The starting design was a 79-residue minibinder that lay with its second and fourth helices against a largely helical surface of a TetR/AcrR family transcriptional regulator from Acidobacteriota.

Target sequence: MVRTKERVAESSSEARDRLTEILDAAAELFYKQGYHATTVQDVADQVGMLKGSLYYYIKSKEDLLYATLEQVITRGDDYLVHKLAGSENPVDKLRLAMEAEIEYIIQNQVTVGLFLHEFHVLSSQRRRRILAKMRQFENRIVAIIEEGQAAGQFIDVNPRLAVYGILGMCNWIYRWYRRSRGMSLDEIKSVFTRIVLEGMVKA

Starting binder sequence: SMSIDELVKLMKDKFGLDDSGESVVKFQLELMVSSFGDDSDAIKEFQSEVEKLIRKIKGSSEAGVFFFFLYLFYFFRKH

The predicted pose of the binder on its target:
Amino acid sequence: MVRTKERVAESSSEARDRLTEILDAAAELFYKQGYHATTVQDVADQVGMLKGSLYYYIKSKEDLLYATLEQVITRGDDYLVHKLAGSENPVDKLRLAMEAEIEYIIQNQVTVGLFLHEFHVLSSQRRRRILAKMRQFENRIVAIIEEGQAAGQFIDVNPRLAVYGILGMCNWIYRWYRRSRGMSLDEIKSVFTRIVLEGMVKA
Amino acid sequence: SMSIDELVKLMKDKFGLDDSGESVVKFQLELMVSSFGDDSDAIKEFQSEVEKLIRKIKGSSEAGVFFFFLYLFYFFRKH
């Protein structure tokens, strides 16, 4: 029966698209109202589903939160990998990594803000899983710094602490960018990358 | 040395953070401490240096958080 295989494939593709729609709606509601004040019914209403139908995709409100936070990390990591494609120079890689992070934060302020605000709500097991994914992302930038150090291009610093300083500066943008006036994405990227690269690159 | 929660409180009070800003700083400090694994001596030393850095920063606005991360970058460079 060819019909069954076709329907499973189409249903799987439609289910993934529907899950993405649910996660994006949940992220917006959690960010706007807070995790505790948001109900599964609120999410169902926003995506035009019956509550029972929503539970086909997720098992609980905490599962929904976990899925939204995991998506933020995965999308951010994919964006970084994409931006680094074809680059070979460690100095250019570090510039591109910072630009990628700044761009991602500004383009995804709601979901980045949700992650930063609500991460601690997750169970310890789920927090450890998220931290493991964050570690993979961080390791990509650590490797860029280590590569540049081995090539004599970057100063002798603890590369992981440098990454935390860089990411801390970039992540904080989500709080004030919306409140800033007259600054462009390009200006923010230029200023932040200039500050970091002038500190990192050997004279 | 101050605990993570005490450091978070110190940053909140000094830089005038609201609850959401406090949550971000807490996440960042917890992330950094987690990088030391179970090395309690390294964690205590790190927390002590973080306290010194927070107190050294001039000013009392949220911009202080940006300078905290900027100086963290340069501060540990010299060690």

Helix 2 of the binder ran past the target's Phe115, Leu116, Phe119 and Tyr164, while helix 4 followed the target from Trp172 and Met169 toward Ile155 and Met200. The contact was mostly hydrophobic, with salt bridges from the binder's Asp18 and Glu62 to the target's Arg175. Every residue numbered above 100 here belongs to the target. All structures and changes in binding were computed, and none was measured. Each mutant was built on and compared with the reference, the best design up to that point.

The first mutant was G21A, in helix 2, where the binder's glycine only grazed Trp172 and Arg175. It was predicted to bind less avidly than the reference. Alanine made no closer contact, and the binder's Leu17 came away from Trp172, although the structure offered no clear cause for the decline.

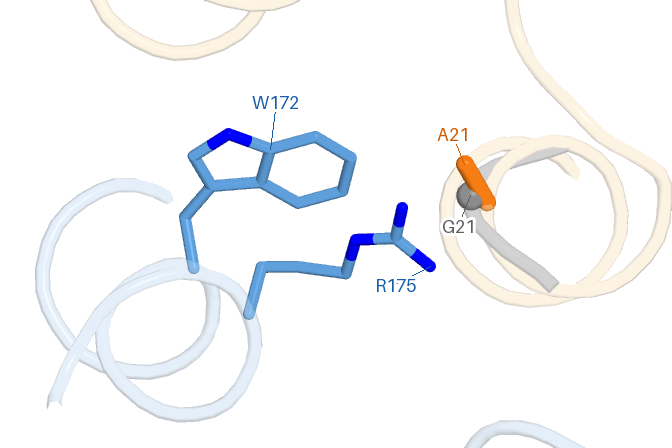
G21A beside Trp172 and Arg175, with the old side chain gray, the new one orange and the target's residues blue. In every panel, a dashed line is a polar contact in that particular model; only those that persist from model to model count as bonds in the text.

R77M replaced a helix 4 arginine that rested on Ile155 and Val157. In the model this variant engaged the target less strongly than the reference did. Methionine kept those contacts and added Gly199, but far away the binder's Ser20 lost His117 and its hydrogen bond to Arg175, and Val24 left Leu116. A shift in the binder's seating may have outweighed the local gain.

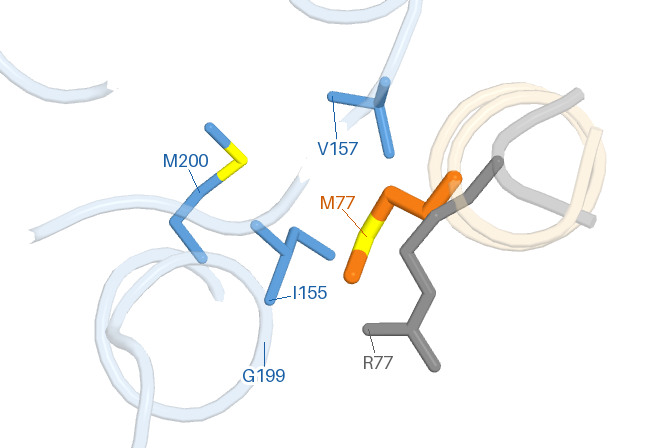
R77M with the target's Ile155, Val157, Gly199 and Met200.

L17V shortened a loop leucine that lay against Trp172. With it in place, predicted binding was weaker. Valine scarcely reached the indole, so the likely cost was a little hydrophobic cover.

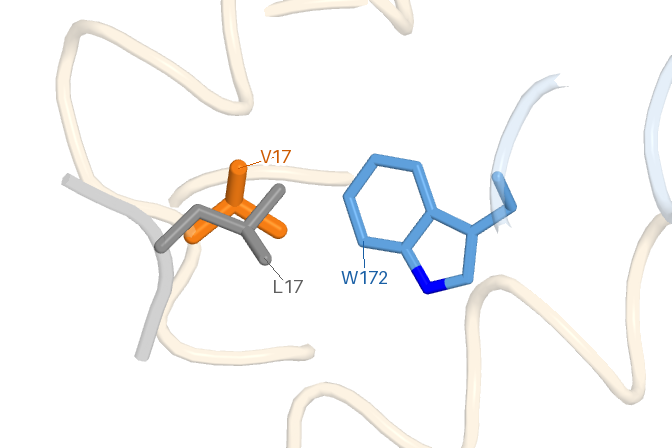
L17V next to the target's Trp172.

F46Q altered a helix 3 phenylalanine that just brushed Leu161. The change lowered the computed affinity. Glutamine remained as marginal, while Ser20 again lost its hydrogen bond to Arg175 and made one to His117 instead. Phe46 may have helped hold the binder's helices in place, a job that suits a polar side chain poorly.

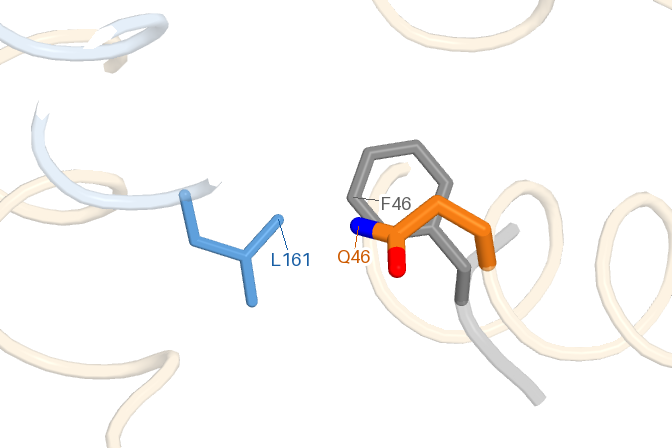
F46Q near the target's Leu161.

V24M/Y74V changed a valine nestled among Leu116, Trp172 and Tyr174, and a tyrosine lying on Gly199. This binder was expected to bind less avidly than the reference. Met24 kept the valine's partners and reached Arg175, but Val74 found no lasting contact and the binder's Leu31 slipped off Tyr164. Crowding at 24 or lost reach at 74 could each have been responsible.

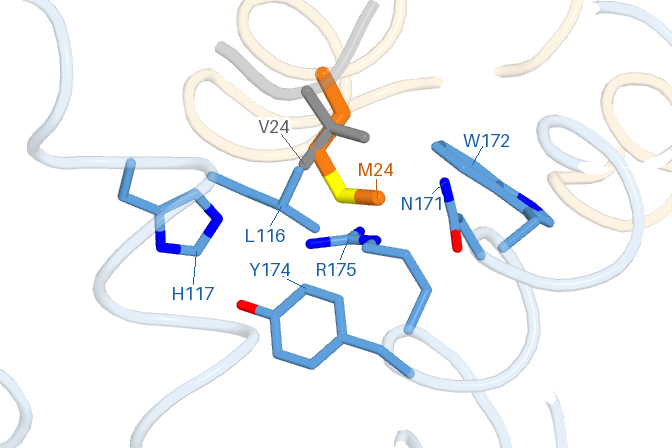
V24M among the target's Leu116, His117, Asn171, Trp172, Tyr174 and Arg175.

Q28H/F76I replaced a glutamine in loose contact with Leu167, Gly168 and Asn171, and a phenylalanine resting on Leu161. The modelled variant engaged the target more strongly and became the reference. His28 settled against Gly168 and Asn171 and hydrogen bonded to the latter, while Ile76 kept Leu161. The binder's Phe27 also gained Met134, though Leu31 left Glu138. A flat, polar ring plausibly suited the space over a glycine and beside an amide, but the two mutations could not be credited separately.

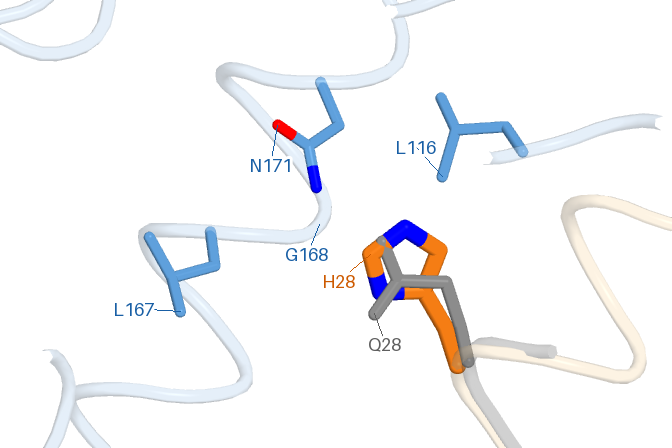
Q28H with the target's Leu116, Leu167, Gly168 and Asn171.

E62A removed a helix 4 glutamate that formed a salt bridge with Arg175, leaned on Trp172 and made a backbone hydrogen bond to it. Predicted binding was far weaker. No reliable bound arrangement emerged, so there were no new contacts to interpret. Presumably the loss of both the charge and the side chain's length removed an anchor.

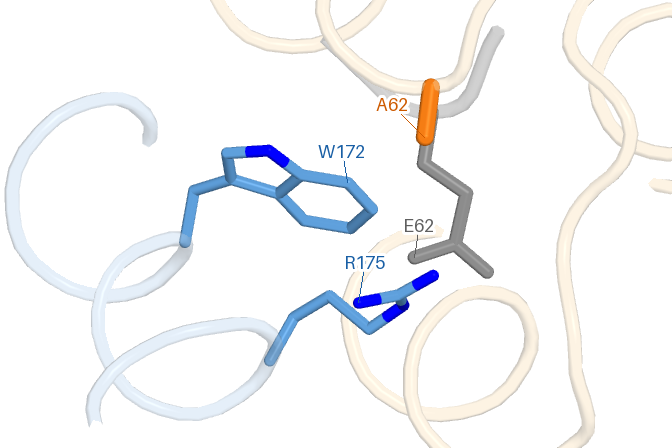
E62A with the target's Trp172 and Arg175.

G21A was then made on the Q28H/F76I background, where the glycine still only skimmed Trp172 and Arg175. This time the change increased the predicted affinity, and it was carried forward. Alanine remained peripheral, and the binder actually lost the Leu17 contact and the Glu62 backbone hydrogen bond with Trp172, along with the Phe66 contact with Met169. The contacts did not explain the gain. Alanine generally stabilizes a helix relative to glycine, but the opposite result earlier suggested that any benefit depended on the background.

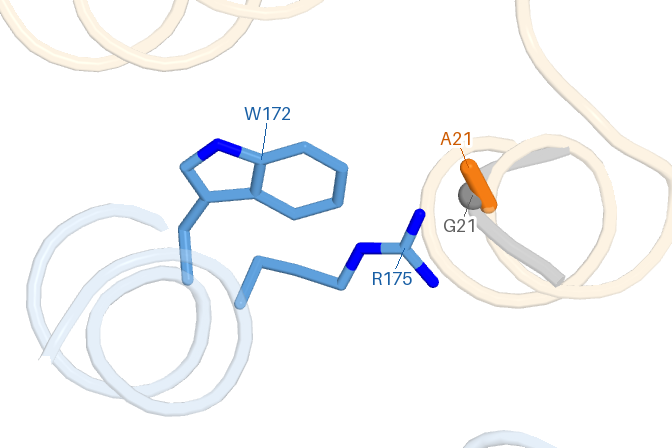
G21A beside the target's Trp172 and Arg175.

H28L/R77L replaced the histidine that engaged Gly168 and Asn171, and the arginine, which by then rested on Gly199. This binder was predicted to bind far less avidly than the reference. Leu28 could offer no side-chain hydrogen bond and hardly met Asn171, Leu77 lay on Ile155 and Val157, and the binder's Met32 and Ser35 lost Leu161. The missing polar contact was a natural suspect, though this mutant alone could not assign the loss.

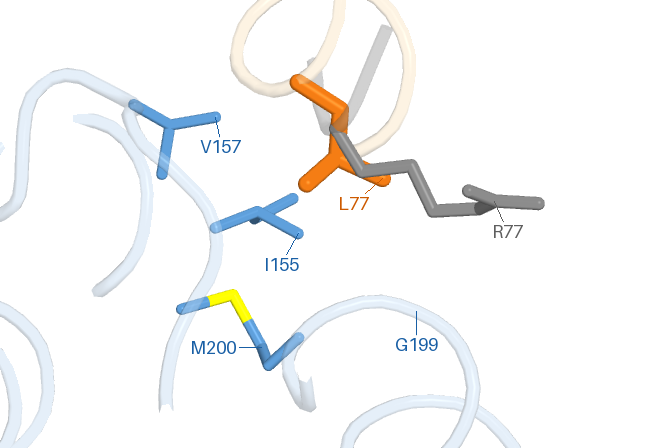
R77L with the target's Ile155, Val157, Gly199 and Met200.

H28S/E62Q changed the same histidine together with the glutamate that lay on Trp172 and paired with Arg175. In the calculation this variant engaged the target far less strongly, and its placement was too uncertain to read. Serine lacks the reach of the ring, and glutamine keeps the shape of glutamate without its charge. Either could have mattered, and the result was consistent with E62A.

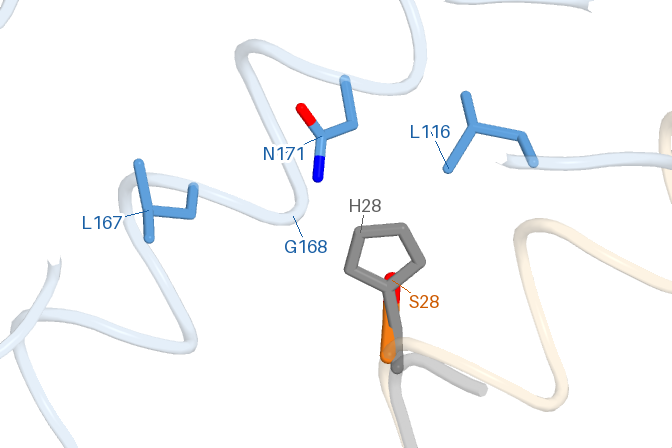
H28S with the target's Leu116, Leu167, Gly168 and Asn171.

S34E/R77K altered a serine at the fringe of Tyr164 and the arginine on Gly199. With these in place, computed binding was weaker. Glu34 came near Arg135 without forming a salt bridge, and Lys77 touched Ile155 and Gly199. One charge had thus been added without a firm partner and another kept on a nonpolar patch, but neither was shown to be the cause.

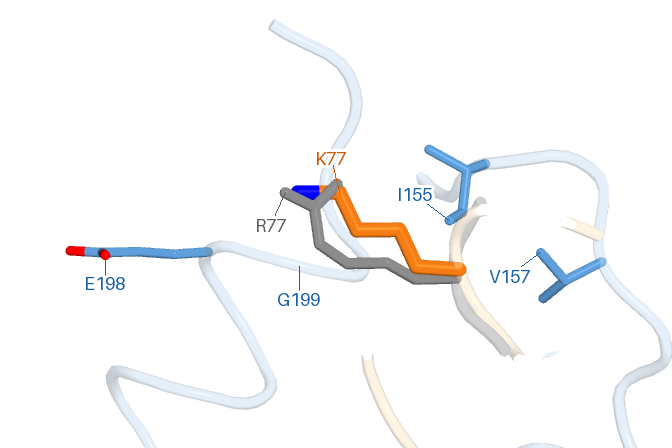
R77K with the target's Ile155, Val157, Glu198 and Gly199.

F46H returned to the helix 3 phenylalanine, which in this reference sat against Leu161. The change sharply decreased the predicted affinity. Histidine barely reached Leu161, the binder's Met32 and Ser35 lost it too, and His28 left Gly168, despite new helix 2 contacts with His120, Met134 and Glu138. Together with F46Q, this suggested that a nonpolar residue here supported the seating of helix 2.

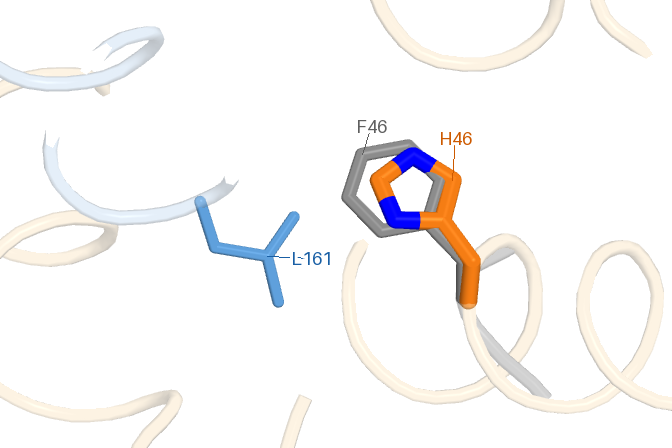
F46H near the target's Leu161, with the old binder laid onto the new pose.

V65M lengthened a helix 4 valine that abutted Trp172. The resulting binder was expected to bind far less avidly than the reference. Methionine still touched the indole, and the binder's Ala21 and Val25 joined it there, so lost contacts were no explanation. Perhaps a long, flexible side chain fitted this crowded spot less well than a compact one.

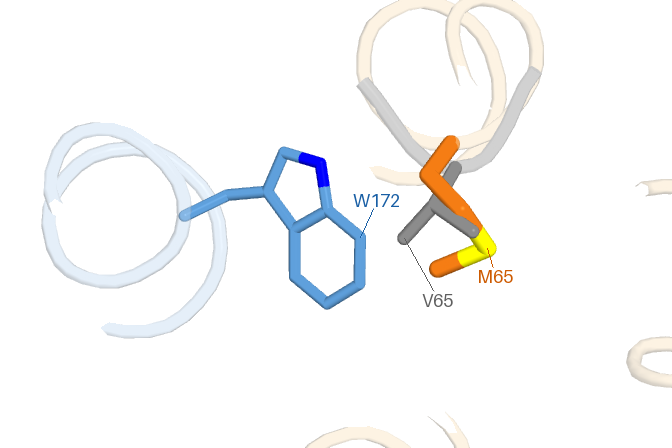
V65M against the target's Trp172.

A21G/F27S restored the glycine near Trp172 and Arg175 and replaced a phenylalanine that spanned Phe115, Leu116, Phe119 and Met134. The modelled variant engaged the target less strongly. Ser27 retained only Phe119, while the binder's Leu17 and Val25 met Trp172 and the Glu62 backbone hydrogen bond returned. Vacating a hydrophobic pocket was probably costly, but the reversion undid an earlier gain and could also account for the decline.

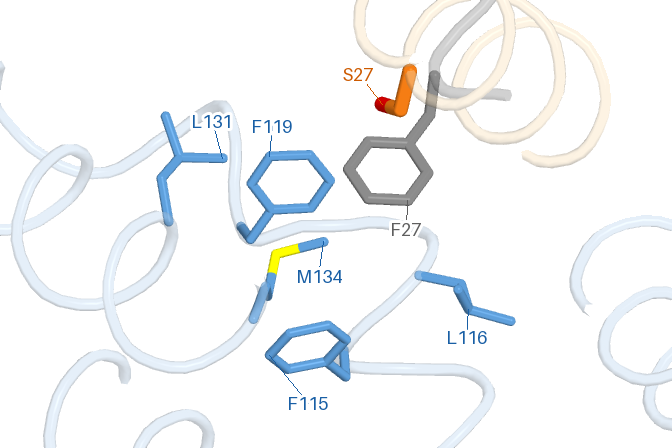
F27S with the target's Phe115, Leu116, Phe119, Leu131 and Met134.

R77L was next made alone, replacing the arginine on Gly199. With it in place, predicted binding was far stronger, and this mutant became the reference. Leucine fitted against Ile155, Gly199 and Met200, the binder's Phe73 gained Gly165, and Ala21 and Glu62 drew closer to Trp172 and Arg175, respectively. A branched, uncharged side chain apparently suited this nonpolar patch. Methionine had not helped on the starting background, so shape or context seemed to matter as well as hydrophobicity. The result also pointed to H28L as the damaging half of H28L/R77L.

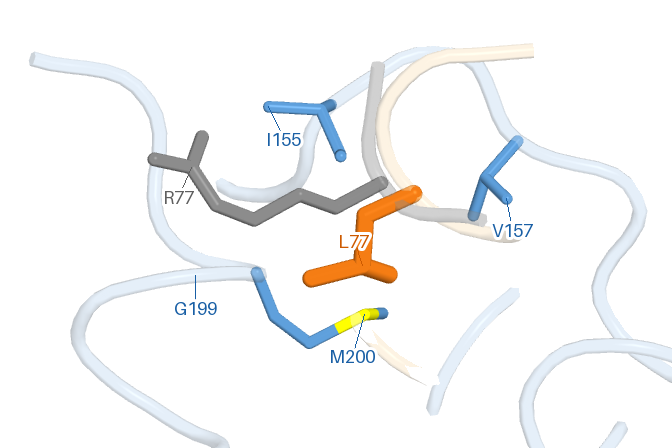
R77L with the target's Ile155, Val157, Gly199 and Met200.

K26S/L31N changed a lysine lying along His120 and a leucine bridging Met134 and Tyr164. The pair decreased the computed affinity. Ser26 no longer held the target, Asn31 kept only Tyr164, and the binder's Ala21 left Trp172. Both mutations withdrew nonpolar surface from helix 2, a likely cost that could not be divided between them.

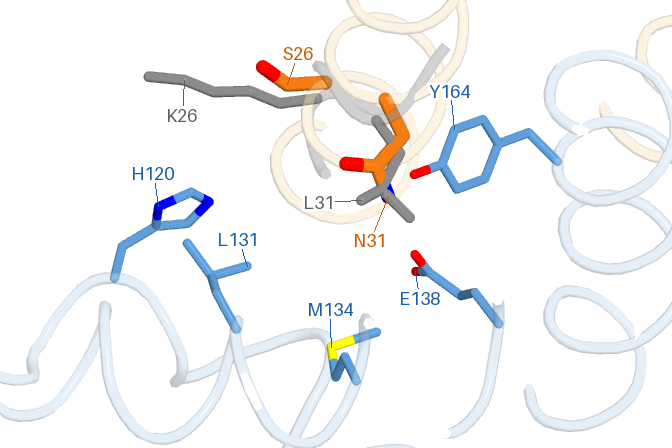
K26S/L31N with the target's His120, Leu131, Met134, Glu138 and Tyr164.

F73L replaced a helix 4 phenylalanine surrounded by Gly165, Ile166, Met169, Val196 and Met200. This binder was predicted to bind about as avidly as the reference, which was retained. Leucine gave up Val196 and Met200 but kept the rest, while the binder's Ser35 gained Arg160 and Phe66 gained Trp176. A sizeable aliphatic side chain seemed sufficient here, perhaps helped by those adjustments.

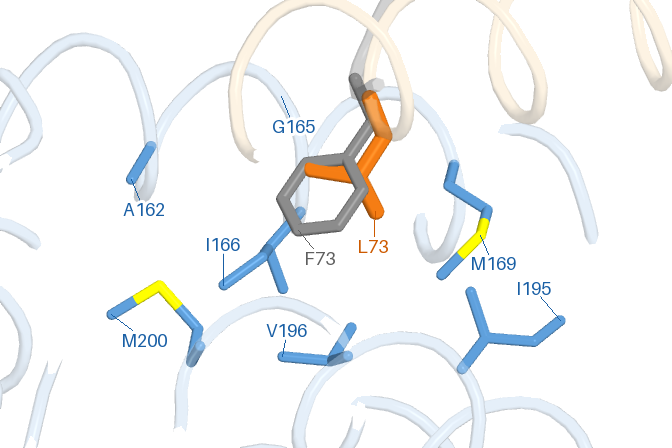
F73L among the target's Ala162, Gly165, Ile166, Met169, Ile195, Val196 and Met200.

F69S removed a ring that lay across Gly168, Met169 and Trp172. In the model this variant engaged the target far less strongly. Serine touched only Met169. Glycine leaves a hollow on a helix face that a partner's bulky side chain can fill, and a small hydroxyl probably left this one empty.

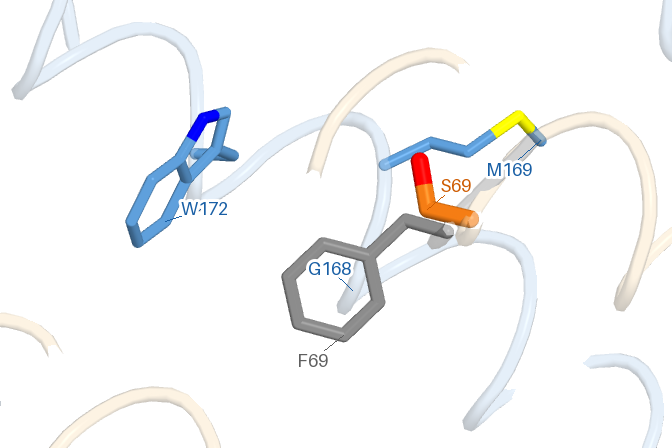
F69S with the target's Gly168, Met169 and Trp172.

The best design overall carried G21A/Q28H/F76I/R77L. It was predicted to bind far more strongly than the starting design, and its interface was modelled with confidence.

Final binder sequence: SMSIDELVKLMKDKFGLDDSAESVVKFHLELMVSSFGDDSDAIKEFQSEVEKLIRKIKGSSEAGVFFFFLYLFYFILKH

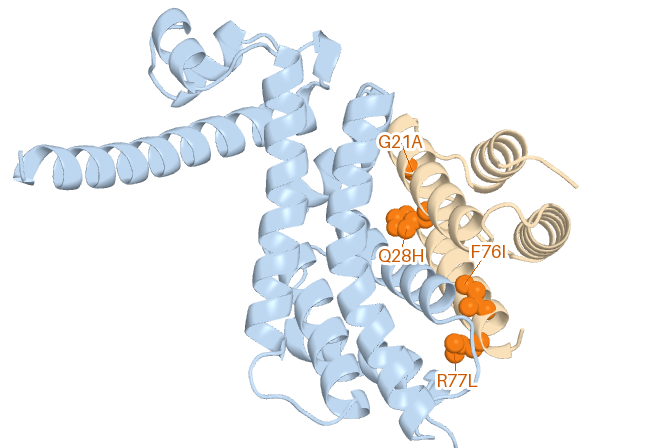
The whole final complex, with the target pale blue, the binder pale orange and the side chains that differ from the start as orange spheres.

For this target, the predictions favored a hydrophobic face secured by a few well-placed polar residues. On the binder's helix 4, that meant a compact valine at 65 against Trp172, a bulky ring at 69 over Gly168 and Met169, phenylalanine or leucine at 73, and leucine at 77 against Ile155, Gly199 and Met200. The favored polar anchors were glutamate at 62, paired with Arg175, and histidine at 28, hydrogen bonded to Asn171. Phenylalanine at 46 appeared to support the interface from its edge. Val24, Lys26, Phe27 and Leu31 on helix 2 and Ile76 on helix 4 also belonged to the preferred surface, although they were only varied in combination, and alanine at 21 helped only in context.

The predictions argued against removing the acid at 62, putting leucine at 28, placing polar residues at 46 or 69, shortening Leu17 or lengthening Val65. They also cautioned against judging a mutation by added contacts alone, since several mutants touched more of the target and were still expected to bind it less well.